Engineer: A glycine lies at the heart of this site, in a strand that pairs with our 64-residue minibinder. The target is an IrrE N-terminal-like domain-containing protein from Enterococcus.

Target: MFKYLKEYVDFSVRVNDYISTIMLDNEISCESYNYSRIWKLMQSQGAVIRGFQFNDIASEQIAGLLIQDPLETTIGFNRELDEKSKNFIISHEITHYLFHMDKQNQLFYDTVRDIRSCEHKQLQEFQANIGASIILVPDRVLFYSLKKGWDLSQISDSFGISEDHLVMRLIQMMQANLGLSFRTAKKHTDLFCGTGRVTSVQLATKLEYQIERPNYFTEIV

Starting binder: MSEKEKFEIMVEIVIEEVKKVLKRLFGYTDKDLEDYDKEVIFDGAIYLKFLSDTGKQVRLFLKN

The predicted pose of the binder on its target:
Amino acid sequence: MFKYLKEYVDFSVRVNDYISTIMLDNEISCESYNYSRIWKLMQSQGAVIRGFQFNDIASEQIAGLLIQDPLETTIGFNRELDEKSKNFIISHEITHYLFHMDKQNQLFYDTVRDIRSCEHKQLQEFQANIGASIILVPDRVLFYSLKKGWDLSQISDSFGISEDHLVMRLIQMMQANLGLSFRTAKKHTDLFCGTGRVTSVQLATKLEYQIERPNYFTEIV
Amino acid sequence: MSEKEKFEIMVEIVIEEVKKVLKRLFGYTDKDLEDYDKEVIFDGAIYLKFLSDTGKQVRLFLKN
């Protein structure tokens, strides 16, 4: 995780700003937010969300696919995924659609045969996972839920994000936004999972303060 | 057989299944799919850029 801490902060700001703009423009509150509002918007812009069936070997390997064709972009998921995995995969591909694609030319932003191209694609896959997590639960919605004293299971069920992805999200935020080591971030996350409500309010207050500081965000963008 | 060779075989199987799906569901031809650039991103993704005139690109996201 330390390899990509700056990249996490930079990209999470971009995704959260995008979603906040959508929420403002459509009068969507933290209480009423759901990822389906983002998915429907992408479909209204021309993306096709479609499930696929694969043979047994390929189905064990493929979670999702993004197909760019001159006529349309298809966001695909493996039909055999459970619901929360499907939600993450669709949101992962939507992140590529939003941030990694020239929609005017329907092309991915990359170049062939550049040795740095592989490192660039690794960063884009990391970014797609960040975007998936944030589309399911934007930072402000997460803080709202934590301030209500919701535990891991309540947030997971309400927003269709797996507990594993939510734990990973919290550890990432503690490392990137609070400057904690992985060991310390994991310890605090384990405490949240074990005790719940009091720890969640304290965590939300600390994260919200660090993320909403104006000078911090100005330097990252 | 080495772990590298097993992985390469798995990648080939996955790509051939994706090609079958593209042909069956989207009408892509064998010619559309015969030449492509492939890049494997450290067990997380496979990027395919088909070199036919249609310019099709596929990004596969793999299970962990």

Analyst: Every structure and binding outcome here is predicted, and none is measured. In the starting model, the binder's third strand runs along target A63 to Q68, including that glycine, G64. Its helix covers target F52, F54 and I67, and its other strands face target K121 and E125.

Engineer: All mutations are in the binder. What does E39I do?

Analyst: E39, in the first strand, touches target C118 and forms a salt bridge with K121. Predicted binding is about the same, so E39 stays. Isoleucine only grazes target S117 and C118, suggesting that the bridge adds little.

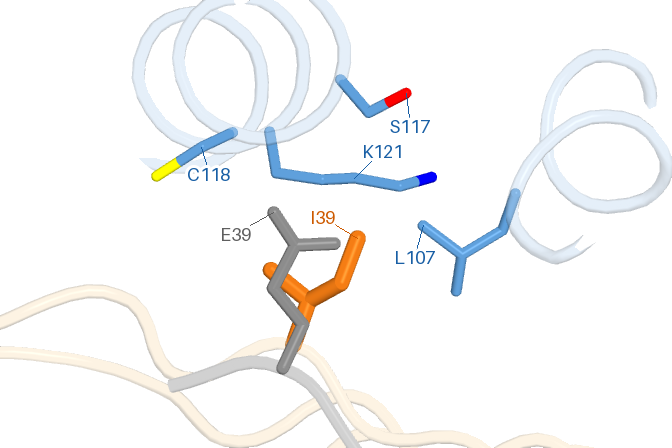
E39I near target C118 and K121, with the old side chain gray, the new one orange and target residues blue. Only one of the repeated predictions is pictured each time, with dashes for its possible hydrogen bonds; the text counts only contacts that most of the models share.

Engineer: And L62N, in the third strand?

Analyst: L62 makes only slight contact with target Q61 and A63. The mutant is predicted to bind far more weakly and is dropped. Asparagine still rests against Q61, though binder Q57 and R59 lose target F108. Leucine may support the strand or the binder's own core.

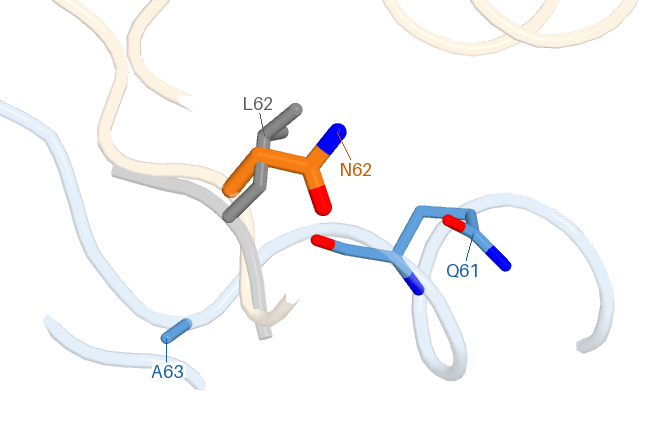
L62N beside target Q61 and A63.

Engineer: What about K63L, in the loop just beyond?

Analyst: K63 lies along target E60 to A63 and hydrogen-bonds to the backbones of S59 and Q61. The mutant scores level with the start, so lysine stays. Leucine loses the S59 bond but keeps the rest and reaches target L81, so the hydrocarbon may matter more than the charge.

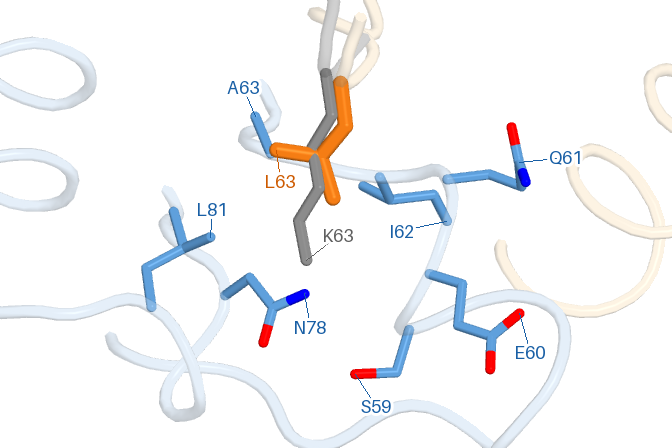
K63L with target S59 to A63 and L81.

Engineer: F42L?

Analyst: This loop residue just brushes target Q122. Predicted binding is essentially unchanged, and F42 remains. Leucine brushes Q122 too, so the ring seems dispensable.

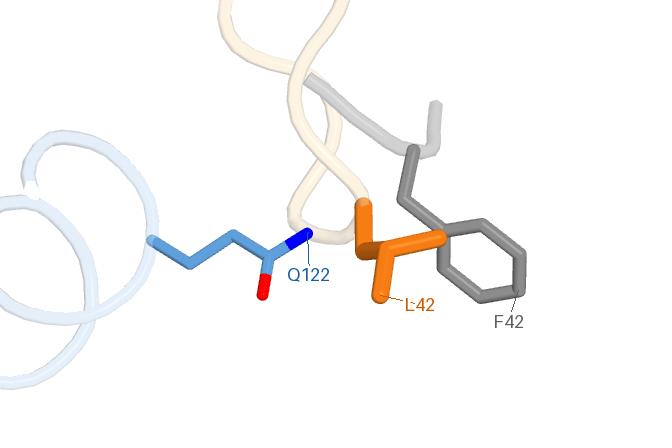
F42L next to target Q122.

Engineer: How does L60S fare?

Analyst: L60, in the third strand, sits against target L65. The mutant is expected to be a much weaker binder and is set aside. It cannot be placed reliably on the target, perhaps because small, polar serine removes hydrophobic support from the pairing strand.

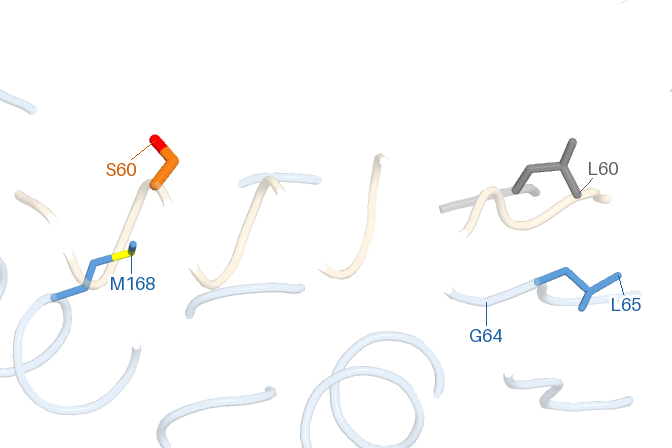
L60S laid onto the earlier design's pose, near target G64 and L65.

Engineer: And L22Y, in the helix?

Analyst: L22 contacts target I67. Predicted binding is far weaker, so leucine stays. The bound arrangement is again uncertain; a plausible cause is that tyrosine is too bulky or polar for this spot.

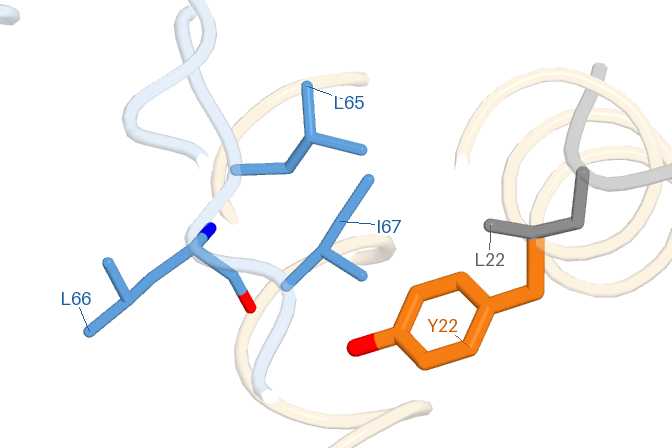
L22Y laid onto the earlier design's pose, beside target L65 to I67.

Engineer: What happens with I41S?

Analyst: I41, in the first strand, leans on target K121 and Q122. The mutant is predicted to bind about as well and is not adopted. Serine makes no lasting target contact, so that packing appears to count for little.

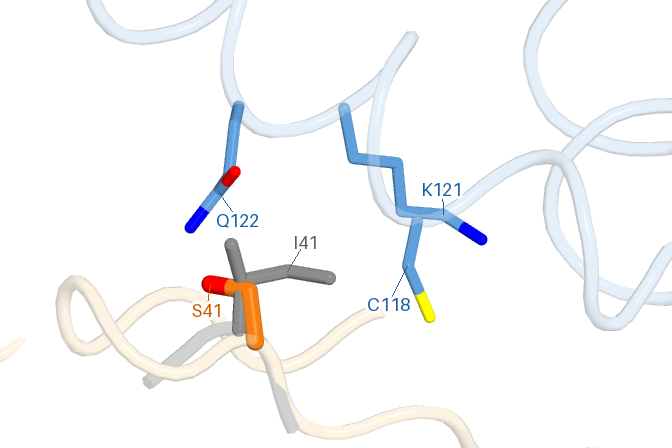
I41S near target K121 and Q122.

Engineer: D37N, on the same strand?

Analyst: D37 scarcely reaches target V112. The mutant is predicted to bind more tightly and becomes the working design. Asparagine has no consistent target partner, so contacts don't explain the gain. Removing a negative charge may help.

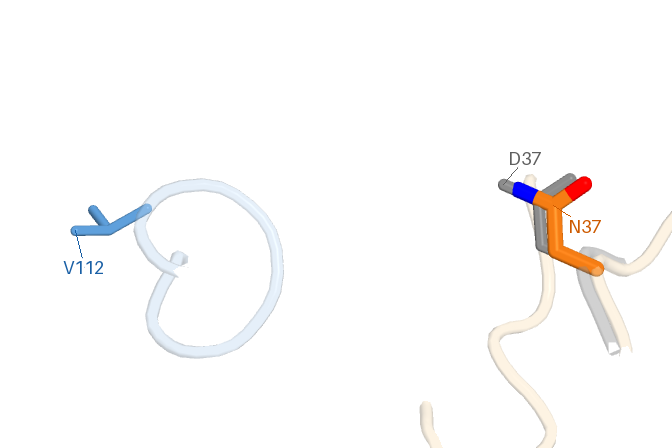
D37N near target V112.

Engineer: What does F61Q do on that background?

Analyst: F61, in the third strand, pairs its backbone with target A63 and G64, and nestles among residues including I89, H92, E93 and H96. Predicted binding is little changed, and F61 is retained. Glutamine keeps the backbone bonds and hydrogen-bonds to H92, while binder R59 gains bonds to H92 and E93. These polar contacts may offset the lost packing.

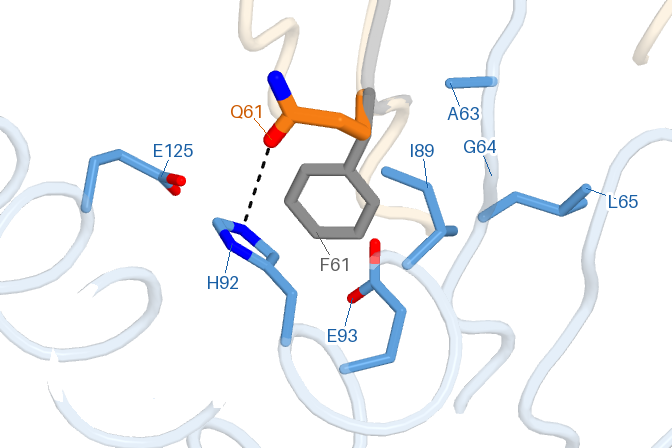
F61Q among target A63, G64, I89 and H92.

Engineer: And L25E?

Analyst: L25, in the helix, rests on target R50 and F52. The mutant is expected to be a stronger binder, making the working design D37N+L25E. Glutamate still touches F52 and forms a salt bridge with R50, probably a better match for a partly charged patch.

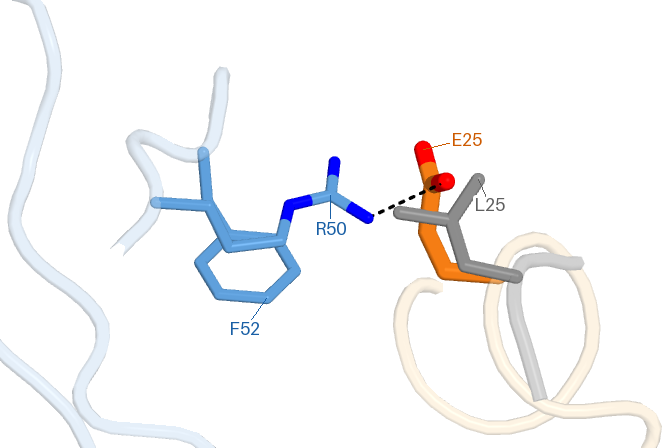
L25E with target R50 and F52.

Engineer: What about K63G?

Analyst: K63 has its earlier contacts and now also touches target L81. The mutant scores far below the working design and is dropped. Glycine keeps only the backbone bond to target Q61. Lost packing and a floppier chain are the likely costs.

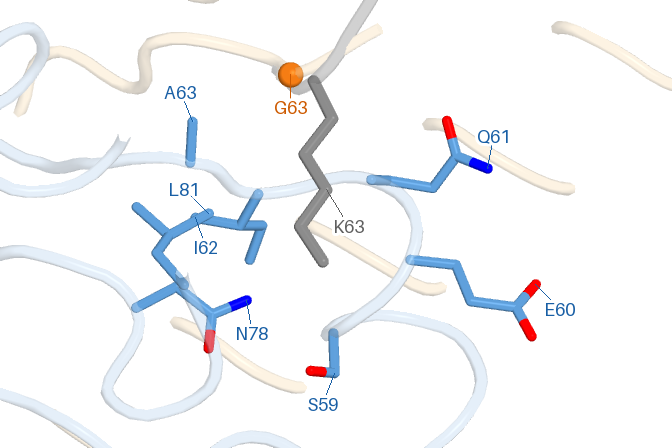
K63G beside target S59 to A63 and L81.

Engineer: And K63F?

Analyst: It replaces the same lysine along target S59 to A63. Predicted binding is much weaker, so K63 stays. Phenylalanine touches the same residues that the tolerated leucine did, so those contacts don't explain it. The rigid ring may fit poorly, though leucine was compared on an earlier background.

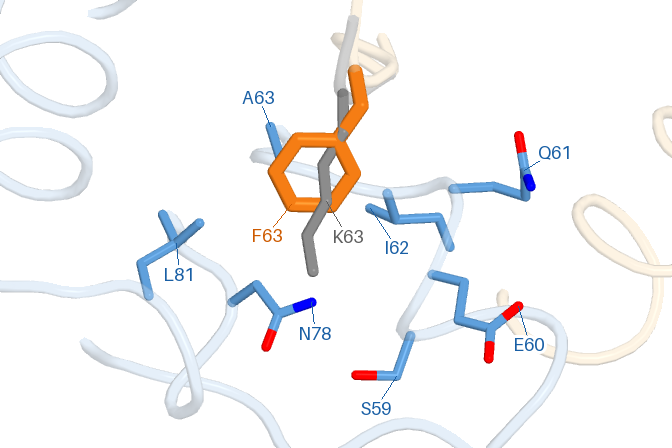
K63F against target S59 to A63 and L81.

Engineer: How does L62D compare?

Analyst: L62 still only skims target Q61 and A63. The mutant is predicted to bind far worse and is discarded. Aspartate skims the same pair, while binder K56 loses its salt bridge to target D69. Both aspartate and asparagine are polar and poor strand formers, which fits a structural role for leucine.

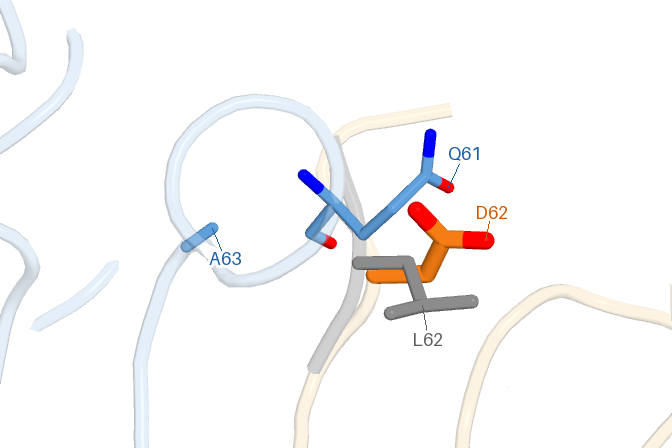
L62D near target Q61 and A63.

Engineer: A45W, in the second strand?

Analyst: A45 sits against target E125. The mutant scores far below the working design, so alanine remains. Tryptophan touches and hydrogen-bonds to E125, but binder I41, K56 and Q57 each lose a target contact. Its bulk may shift the sheet.

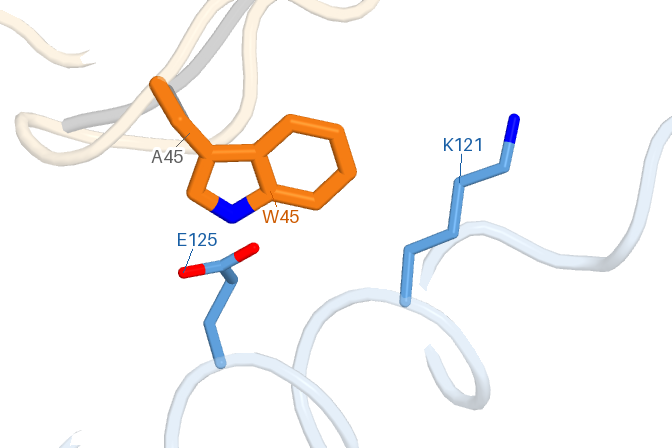
A45W with target K121 and E125.

Engineer: What does L60Y do?

Analyst: In the working design, L60 contacts target I62. The mutant is predicted to bind much more weakly and is not kept. Tyrosine instead meets target L66, through packing and a backbone bond, hinting at a displaced strand. Taken with serine, this suggests a need for a medium-sized hydrophobic residue.

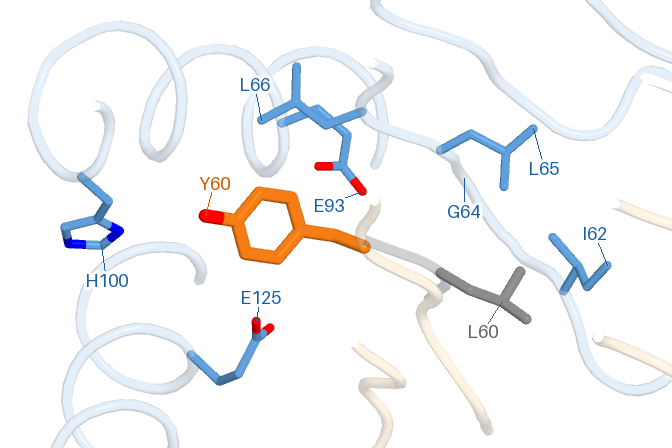
L60Y among target I62, L65 and L66.

Engineer: And K56L?

Analyst: K56, in the loop before the third strand, forms that salt bridge with target D69. Predicted binding is stronger, and K56L joins the working design. Leucine only lightly touches target I67 to D69, but binder V18 and L60 now contact target L65, and binder R59 settles against L66. The gain may come from better seating along the strand.

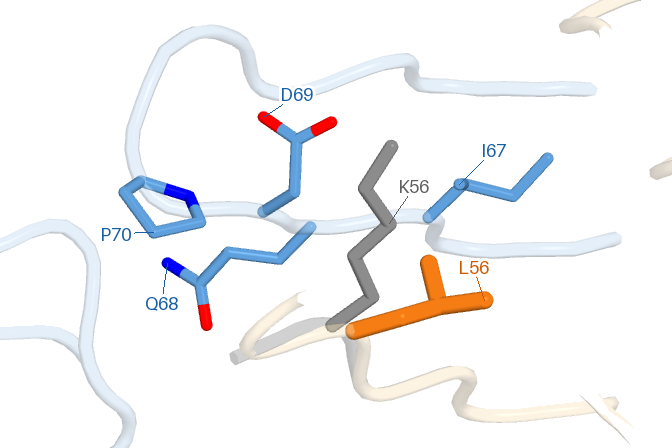
K56L beside target I67 to P70.

Engineer: What about E39L?

Analyst: E39 still touches target C118 and bridges to K121. The mutant scores about level with the working design, so E39 stays. Leucine lies against target V112, C118 and K121. As with isoleucine, the salt bridge seems optional.

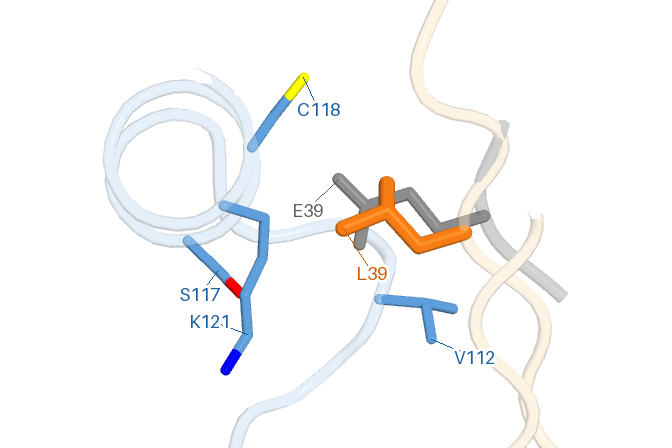
E39L near target V112, C118 and K121.

Engineer: Which design comes out best overall?

Analyst: D37N+L25E+K56L, which is expected to be a far stronger binder than the start and has a confidently modelled interface.

Its sequence: MSEKEKFEIMVEIVIEEVKKVLKREFGYTDKDLEDYNKEVIFDGAIYLKFLSDTGLQVRLFLKN

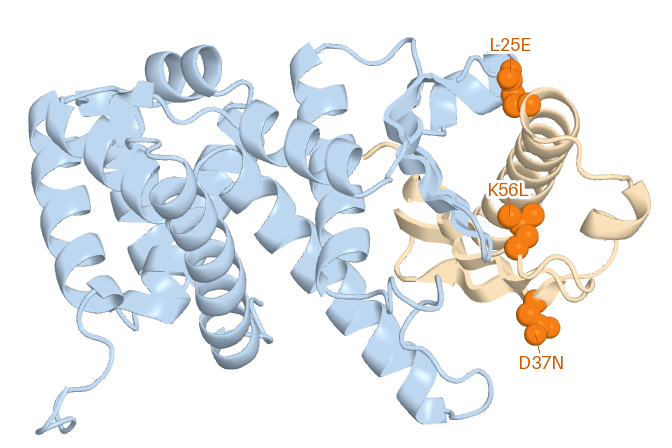
The final complex, with the target pale blue, the binder pale orange and the side chains from D37N+L25E+K56L as orange spheres.

Engineer: So what does this target want from a binder?

Analyst: The predictions favor a strand whose backbone, at binder positions 57, 59 and 61, pairs with target A63 to Q68. Binder 60 and 62 do best as leucine, 61 accepts phenylalanine or glutamine, and 63 suits lysine or leucine. In the binder's helix, V21, L22 and F26 cover the hydrophobic patch of target F52, F54 and I67, with glutamate at 25 meeting target R50. Asparagine at binder 37 and leucine at 56 are preferred to the original charged residues, while 39, 41 and 42 tolerate the changes tried.

The predictions disfavor large aromatics at binder 22, 45, 60 and 63, small polar residues at 60 and 62, and glycine at 63. They also caution against judging a position by its direct contacts alone: binder 37 and 62 hardly touch the target at the start, yet both affect predicted binding.